# Designing a Minibinder Against a Phage Tail Fiber Protein

The target was a phage tail fiber protein from Methylobacteriaceae, possibly one domain of it. The binder was a 76-residue minibinder. All structures and outcomes here were computed by a structure prediction model; no assay measured binding.

Target sequence: MAGKSAFLENALLNYVKGVAFPAAPGGVFVALWNGDPLDDASGGTEVTKSIRDAGRVQATFGAIANKTISNSAIVDFGNSKGGTNVTHFALFSQQDGGNLLYTSPLTGGTQTINTTNPVSFPVGSLSITED

Starting binder sequence: SEEERRRFEREMERVLERLAEAVEREDFEEAKRLISILSEGLRRFPDRELSRKFNEIMEEARRKFGPERFVRLEPQ

Structure prediction before any mutation:
């Protein structure tokens, strides 16, 4: 379903080897993607700025429960500035650039976004579970 | 300030009420206008309760206007 990025997977492996885990990001930002980003953002195309001039939206997550966190506030992209297609979301450590942290395909495959239409993730929909 | 935060909360509550009314009467253009105000307001002054209420109205809006007009994304 959802998957850790290569960045986080390598950080975990380095931790096992006695290397300190990277510092927590100052925020976590939701990007929208057309095509599979893969585990390093080398696939597909980021389309966030086709939807929102300001780009990615910072997410807030609730407390860990059963090894799961989910967004505690709506992730609101507002009224789309243009038409595009979205297939995945991606979490990044910065508004622009940064490290890819997590990706997931969206339910229902390709989501068509039409100009001026509102786009959001409901509260609780962005769930990350670790086993 | 505390007074500034209370004034902001009251204003956004009024905008939420107007949005609910626009959704109920299926006024898509007015709903989009009000969403823009709420989106900007919550970006500047995050508020958990206002975000929850906004989310609930957006669920109703999706039912009224349909998935093509109101895109609510859900990861697998």
């Amino acid at each position: 379903m959802a998957g850790k990025s290569a960045f986080l997977e390598n950080a975990l492996l380095n931790y096992v080897k006695g290397v300190a885990f990277p510092a927590a990001p100052g925020g976590v930002f939701v990007a929208l993607w057309n095509g599979d980003p893969l585990d390093d953002a080398s696939g597909g195309t980021e389309v966030t700025k086709s939807i929102r001039d300001a780009g990615r939206v910072q997410a807030t997550f609730g407390a860990i429960a059963n090894k799961t966190i989910s967004n505690s506030a709506i992730v609101d992209f507002g009224n789309s500035k243009g038409g595009t297609n979205v297939t995945h979301f991606a979490l990044f450590s910065q508004q622009d650039g940064g490290n890819l942290l997590y990706t997931s395909p969206l339910t229902g495959g390709t989501q068509t976004i039409n100009t001026t239409n509102p786009v959001s993730f409901p509260v609780g929909s962005l769930s990350i579970t670790e086993d | 300030s505390e007074e500034e935060r209370r004034r902001f909360e009251r204003e956004m509550e009024r905008v939420l009420e107007r949005l609910a009314e626009a959704v109920e009467r299926e006024d898509f253009e007015e709903a989009k206008r009000l969403i823009s105000i709420l989106s900007e307001g919550l970006r500047r002054f995050p508020d958990r309760e206002l975000s929850r209420k906004f989310n609930e109205i957006m669920e109703e809006a999706r039912r009224k206007f349909g998935p093509e007009r109101f895109v609510r994304l859900e990861p697998q």

The target site combined strands and loops. Nonpolar residues I113, P118, V119, F121 and P122 offered greasy surface, while D76 supplied a negative charge. Strand residues such as P118 and S120 also had backbone groups open to pairing.

The starting binder met this site with two helices and a C-terminal loop. On helix 2, K32 and I35 lay against target P118, and S39 hydrogen-bonded to D76. On helix 3, F54 and N55 contacted I74. In the loop, V71 and L73 paired with the target backbone and placed their side chains on nonpolar residues, while P75 rested on F89 and F121.

Each design below changed the best design so far, called the baseline. A swap was carried forward only if it outranked that baseline.

## 1. S39A

The swap S39A, on helix 2, was strongly disfavored by the calculation, so S39 stayed. In the baseline, S39 hydrogen-bonded to target D76. Alanine has no hydroxyl and cannot make that bond, which probably contributed to the loss. The model settled on no reliable pose for the variant, so its new contacts could not be read.

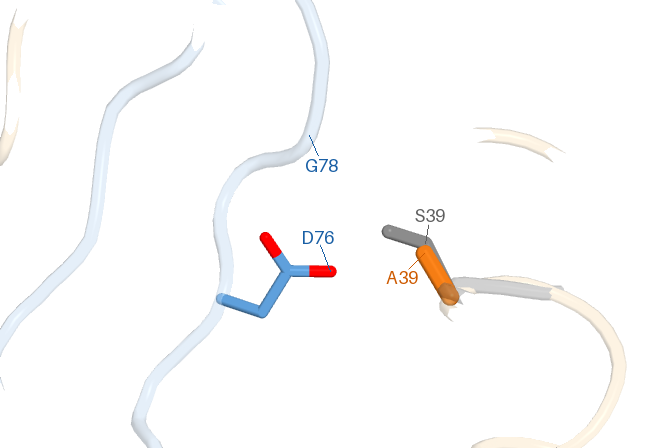
S39A on binder helix 2, laid onto the earlier design's pose, with the old side chain gray, the new one orange and target residues D76 and G78 blue. The close-ups each come from a single predicted structure, whose polar contacts are dashed; some don't hold up in repeat predictions, and the text doesn't count them.

## 2. I35L

The next design made the swap I35L, also on helix 2. It was computed to be highly unfavorable, and the baseline kept I35. Isoleucine had rested on target P118, a nonpolar match that leucine should also be able to make. The two side chains are equal in size and similar in character, so the contacts do not explain the large drop. The variant had no dependable pose.

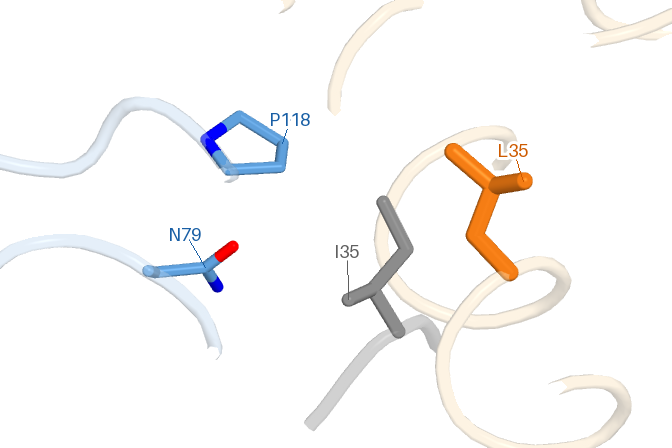
I35L on binder helix 2, with target residues N79 and P118.

## 3. V71Q

V71Q, in the C-terminal loop, brought a large predicted loss and was not kept. V71 touched target I113 and V119 while its backbone paired with P118 and S120. Glutamine could in principle keep the backbone pairing, but its polar side chain suits those nonpolar neighbors poorly, a likely reason for the result. No trustworthy pose emerged to show what replaced the old contacts.

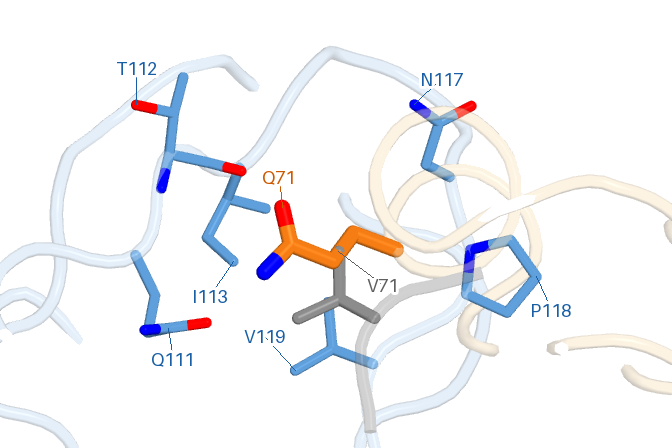
V71Q in the binder's loop, laid onto the earlier design's pose, with target residues Q111, T112, I113, N117, P118 and V119.

## 4. R72L

One residue along, the swap R72L was strongly favored by the calculation and became the new baseline. R72 had hydrogen-bonded to target S120 and lain against P122. L72 gave up the bond but kept the P122 contact. A nonpolar side chain probably suits that proline better than a charged one. Nearby, S51 gained contact with V123, while I35 lost its contact with P118.

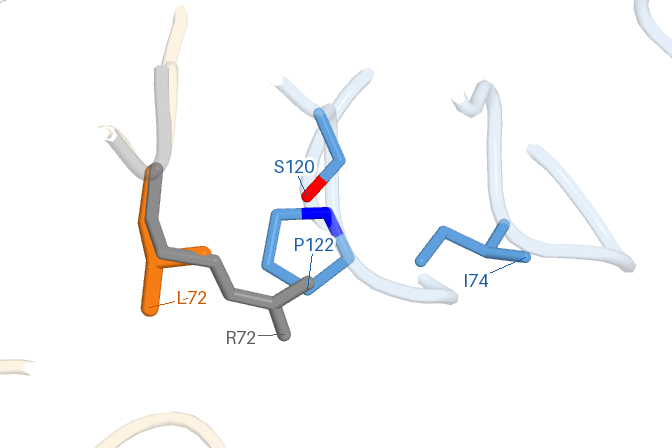
R72L in the binder's loop, with target residues I74, S120 and P122.

## 5. S36R

With L72 in place, the swap S36R on helix 2 was computed to be favorable, a plain gain, and it joined the baseline. S36 had made no steady contact with the target. R36 formed a salt bridge with D76 and lay against G78. Opposite charges offer a plausible reason, although M58 on helix 3 also gained contacts with target I74 and P122, so the benefit may have been shared.

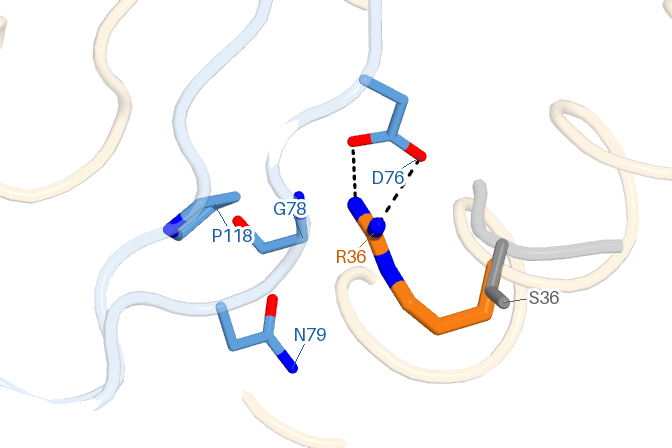
S36R on binder helix 2, with target residues D76, G78, N79 and P118.

## 6. I35L/R43T/M58L

This design combined I35L and R43T on helix 2 with M58L on helix 3. Together they gave a clear predicted gain, and all three were carried forward. L35 contacted target P118, which I35 no longer did in this baseline. T43 stayed at the edge of the interface, near A73 and I74, and L58 kept P122 but lost I74. Nonpolar contact at P118 may have helped, but the swaps were not separated, so none can take the credit.

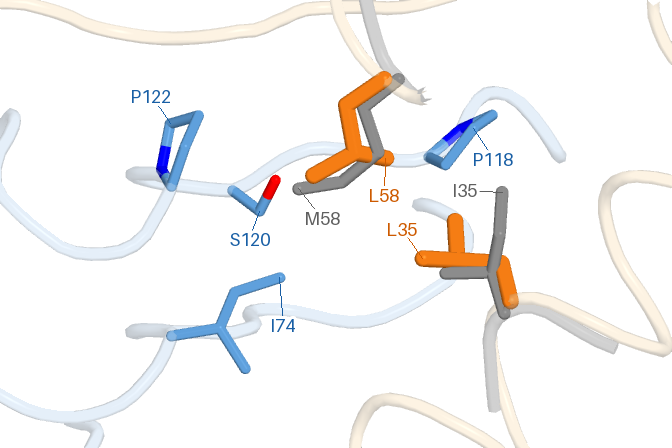
M58L and I35L from the triple swap, with target residues I74, P118, S120 and P122.

## 7. L35W/L73P/P75Y

Here L35W on helix 2 was joined by L73P and P75Y in the loop. The combination was strongly disfavored, and the baseline stood. L35 had rested on P118, and P75 on F89, S125 and L126. L73 had touched several residues, including L106, V119 and F121, while its backbone paired with S120. Proline lacks the backbone N–H that other residues can use in pairing, so L73P is a plausible contributor. With three swaps and no reliable pose, the blame cannot be assigned.

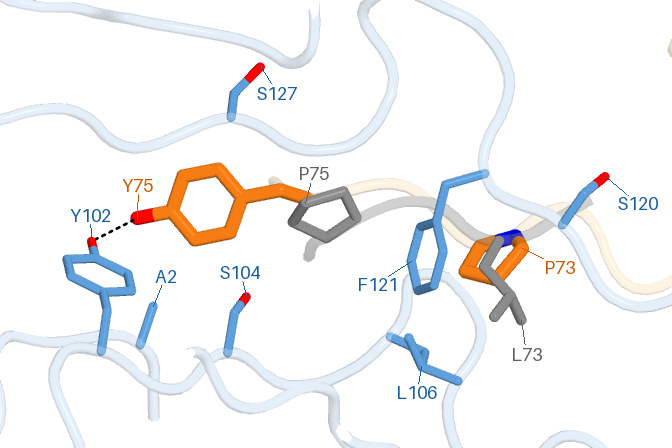
P75Y and L73P in the binder's loop, with target residues A2, Y102, S104, L106, S120, F121 and S127.

## 8. L72V

The single swap L72V returned to the loop position beside target P122. It was computed to be unfavorable, a plain loss, so L72 remained. Both side chains contacted P122, and Q76 even gained contact with T107. Valine is nonpolar too, but smaller, so it may cover the proline less fully.

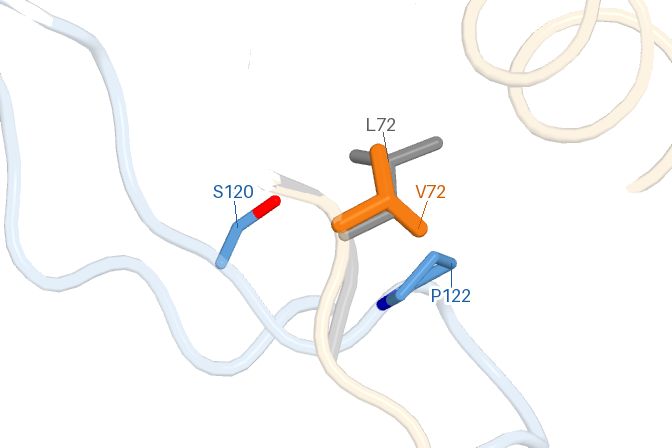
L72V in the binder's loop, with target residues S120 and P122.

## 9. F54I/E68W/L73S

This design swapped F54I on helix 3 and E68W and L73S in the loop. The calculation gave a large predicted loss, and none was kept. F54 had lain against target I74, the backbone of E68 had hydrogen-bonded to N117, and L73 had filled a largely nonpolar area around L106, V119 and F121. Serine's small, polar side chain is a poor replacement there and may have contributed. The pose was unreliable, and the swaps were not tested apart.

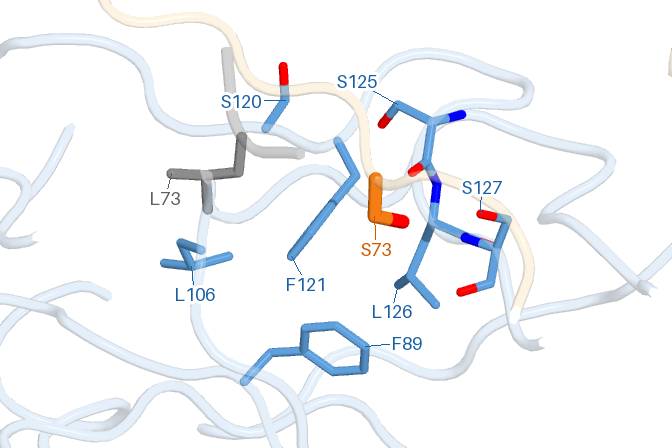
L73S in the binder's loop, laid onto the earlier design's pose, with target residues F89, L106, S120, F121, S125, L126 and S127.

## 10. F28L/R36Q/S51W

F28L and R36Q on helix 2 were combined with S51W on helix 3. The set was disfavored by the calculation, a plain loss, and the baseline was unchanged. W51 reached target A73, I74 and V123, more than S51 had touched. Against that, L28 lost the P118 contact, and Q36, lacking arginine's charge, lost the salt bridge with D76. Those losses may have outweighed the new tryptophan contacts, though the design does not isolate them.

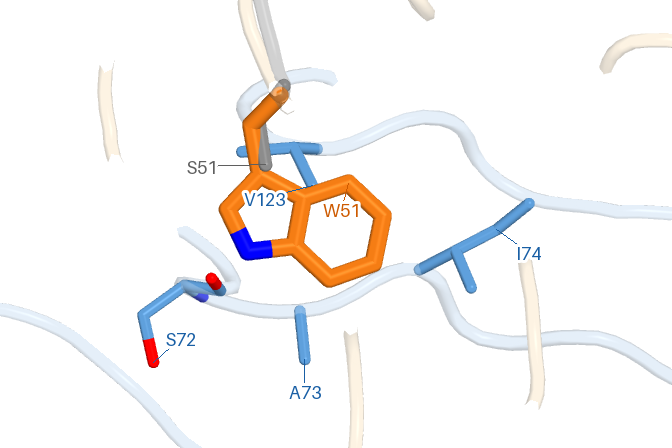
S51W on binder helix 3, with target residues S72, A73, I74 and V123.

## 11. L73K

L73K tested the central loop position alone. It was computed to be highly unfavorable, so L73 stayed. Leucine had sat among L106, V119 and F121 on the target, with its backbone bonded to S120 and S125. A positive charge is costly to bury among nonpolar side chains, which probably explains much of the drop. The model found no pose firm enough to show where the lysine went.

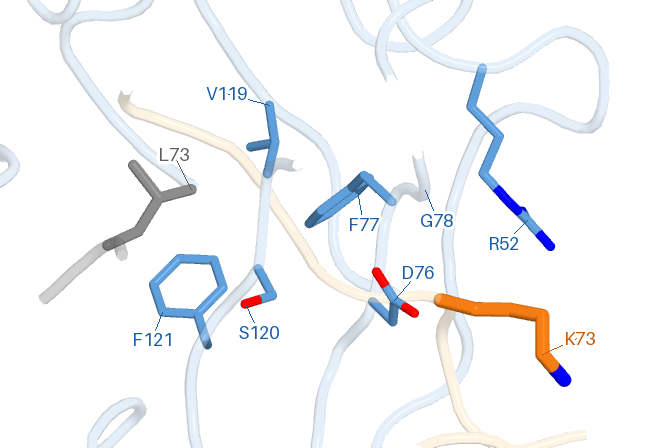
L73K in the binder's loop, laid onto the earlier design's pose, with target residues R52, D76, F77, G78, V119, S120 and F121.

## 12. N55T/E68Y/F70V

This design joined N55T on helix 3 to E68Y and F70V in the loop. A large predicted loss followed, and the baseline held. N55's side chain had hydrogen-bonded to the backbone of V123; T55 touched P122 instead. Y68 and V70 made only marginal contacts, and the binder shifted on the target, costing R36 its salt bridge with D76. The smaller V70 may have anchored P118 less well than phenylalanine, but the three swaps cannot be told apart.

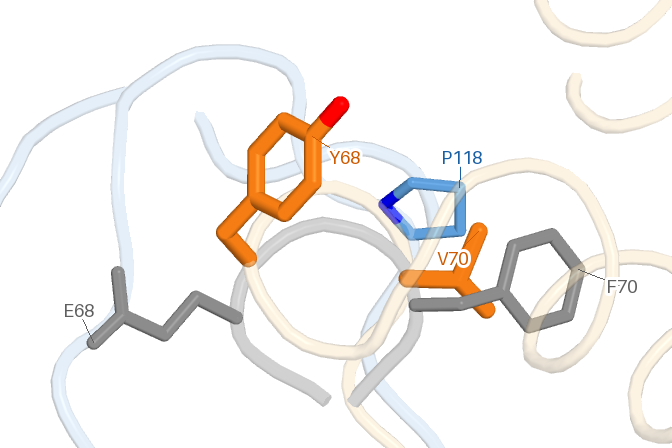
E68Y and F70V in the binder's loop, with target residue P118.

## 13. L73V

L73V kept the position nonpolar but shortened the side chain. It was strongly disfavored, and L73 was retained. V73 still paired with the S120 backbone and touched F121, but contacts with L106, Q111 and V119 disappeared. Nearby, E74 lost its backbone pairing with T107, and P75 lost F89 and L126. Valine was probably too small to fill the space leucine had occupied.

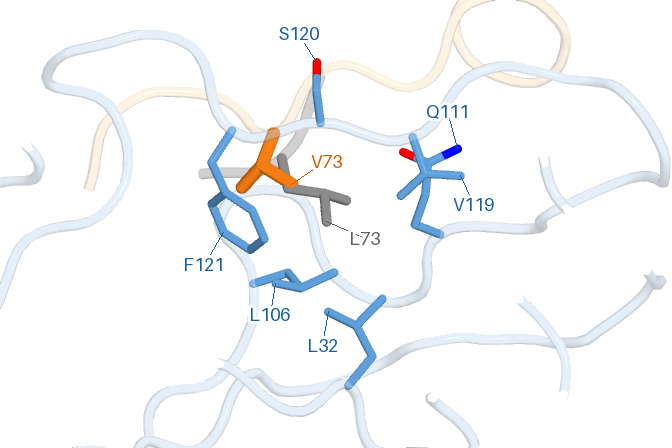
L73V in the binder's loop, with target residues L32, L106, Q111, V119, S120 and F121.

## 14. R69Q

The swap R69Q, near the start of the loop, was computed to be neutral, so the baseline kept R69. Both residues only grazed target N117 and P118. With so little contact at stake, losing the positive charge probably mattered little.

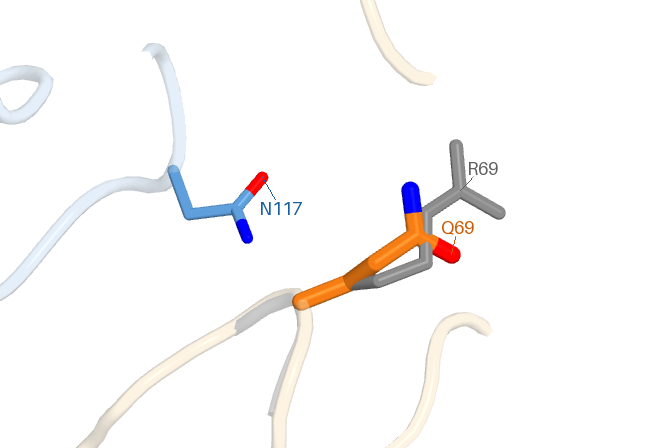
R69Q in the binder's loop, with target residue N117.

## 15. F70L

F70L replaced an aromatic side chain with a smaller nonpolar one. The calculation scarcely separated it from the baseline, which kept F70. Both side chains rested on target P118, so nonpolar contact there seems to matter more than an aromatic ring.

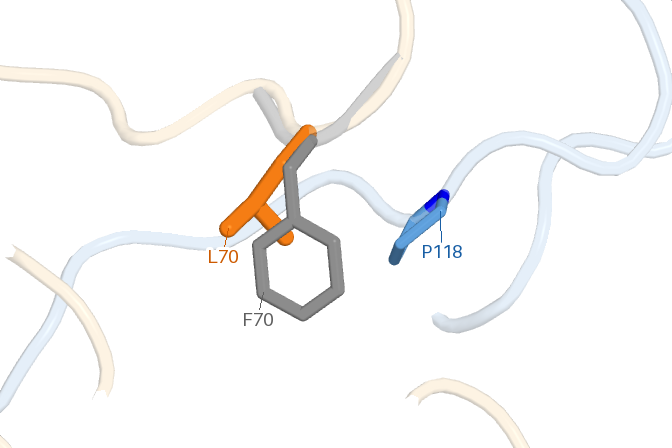
F70L in the binder's loop, with target residue P118.

## 16. R36S

R36S restored the starting residue on helix 2. It was computed to make no real difference, and R36 stayed in the baseline. The salt bridge with D76 and the contact with G78 both vanished, yet the ranking held. The salt bridge therefore seems to add little in this later baseline, and the contacts do not show why S36R had helped earlier.

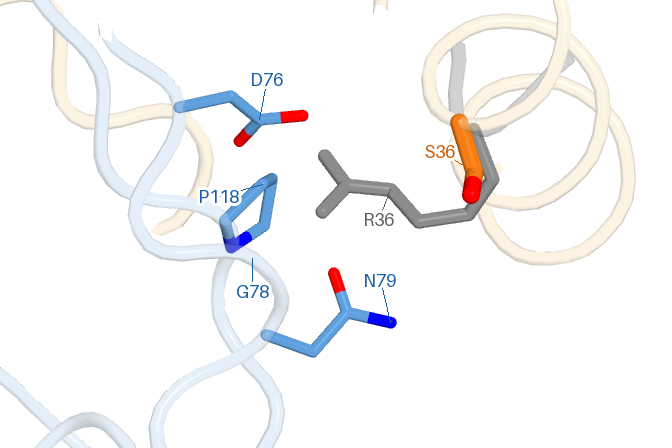
R36S on binder helix 2, with target residues D76, G78, N79 and P118.

## The overall best design

The best design was the baseline reached with R72L, then S36R, then I35L/R43T/M58L. It was strongly favored over the starting binder, and its interface was predicted with confidence.

Final binder sequence: SEEERRRFEREMERVLERLAEAVEREDFEEAKRLLRILSEGLTRFPDRELSRKFNEILEEARRKFGPERFVLLEPQ

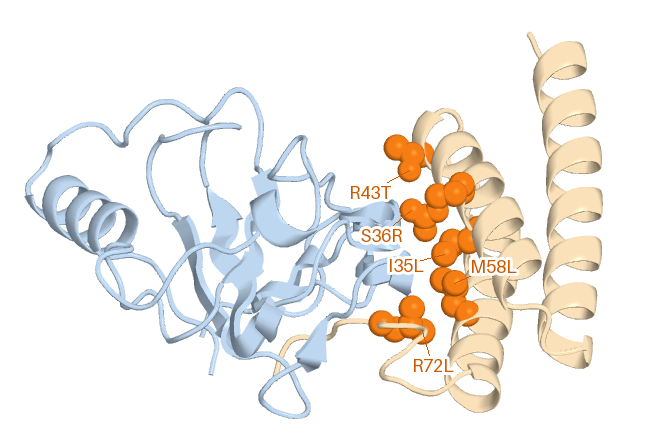
The whole final complex, with the target pale blue, the binder pale orange and the side chains that differ from the start shown as orange spheres.

## What this target wants from a binder

The predictions favor a nonpolar loop with its backbone paired to the target. Position 73 is the most demanding: leucine suits the area around target L106, V119 and F121, while valine and lysine each brought large losses alone. Serine and proline also failed there, but only in combinations. Position 71 favors valine over polar glutamine. At 72, beside P122, leucine is preferred to both valine and arginine.

Around P118, position 70 accepts phenylalanine or leucine; valine was tried only alongside other swaps. Position 35 needs caution, since I35L failed alone in the starting binder but belonged to a successful trio later.

Near D76, keep the serine at 39, which can hydrogen-bond. Arginine at 36 is a reasonable option, not a requirement, because its benefit depended on the baseline. Position 69 tolerates either arginine or glutamine.

Above all, the predictions advise against putting polar or charged side chains at 71 and 73, or shortening the leucines at 72 and 73. The roles of F28, F54, N55, E68 and P75 remain less certain, because each was changed only together with other residues.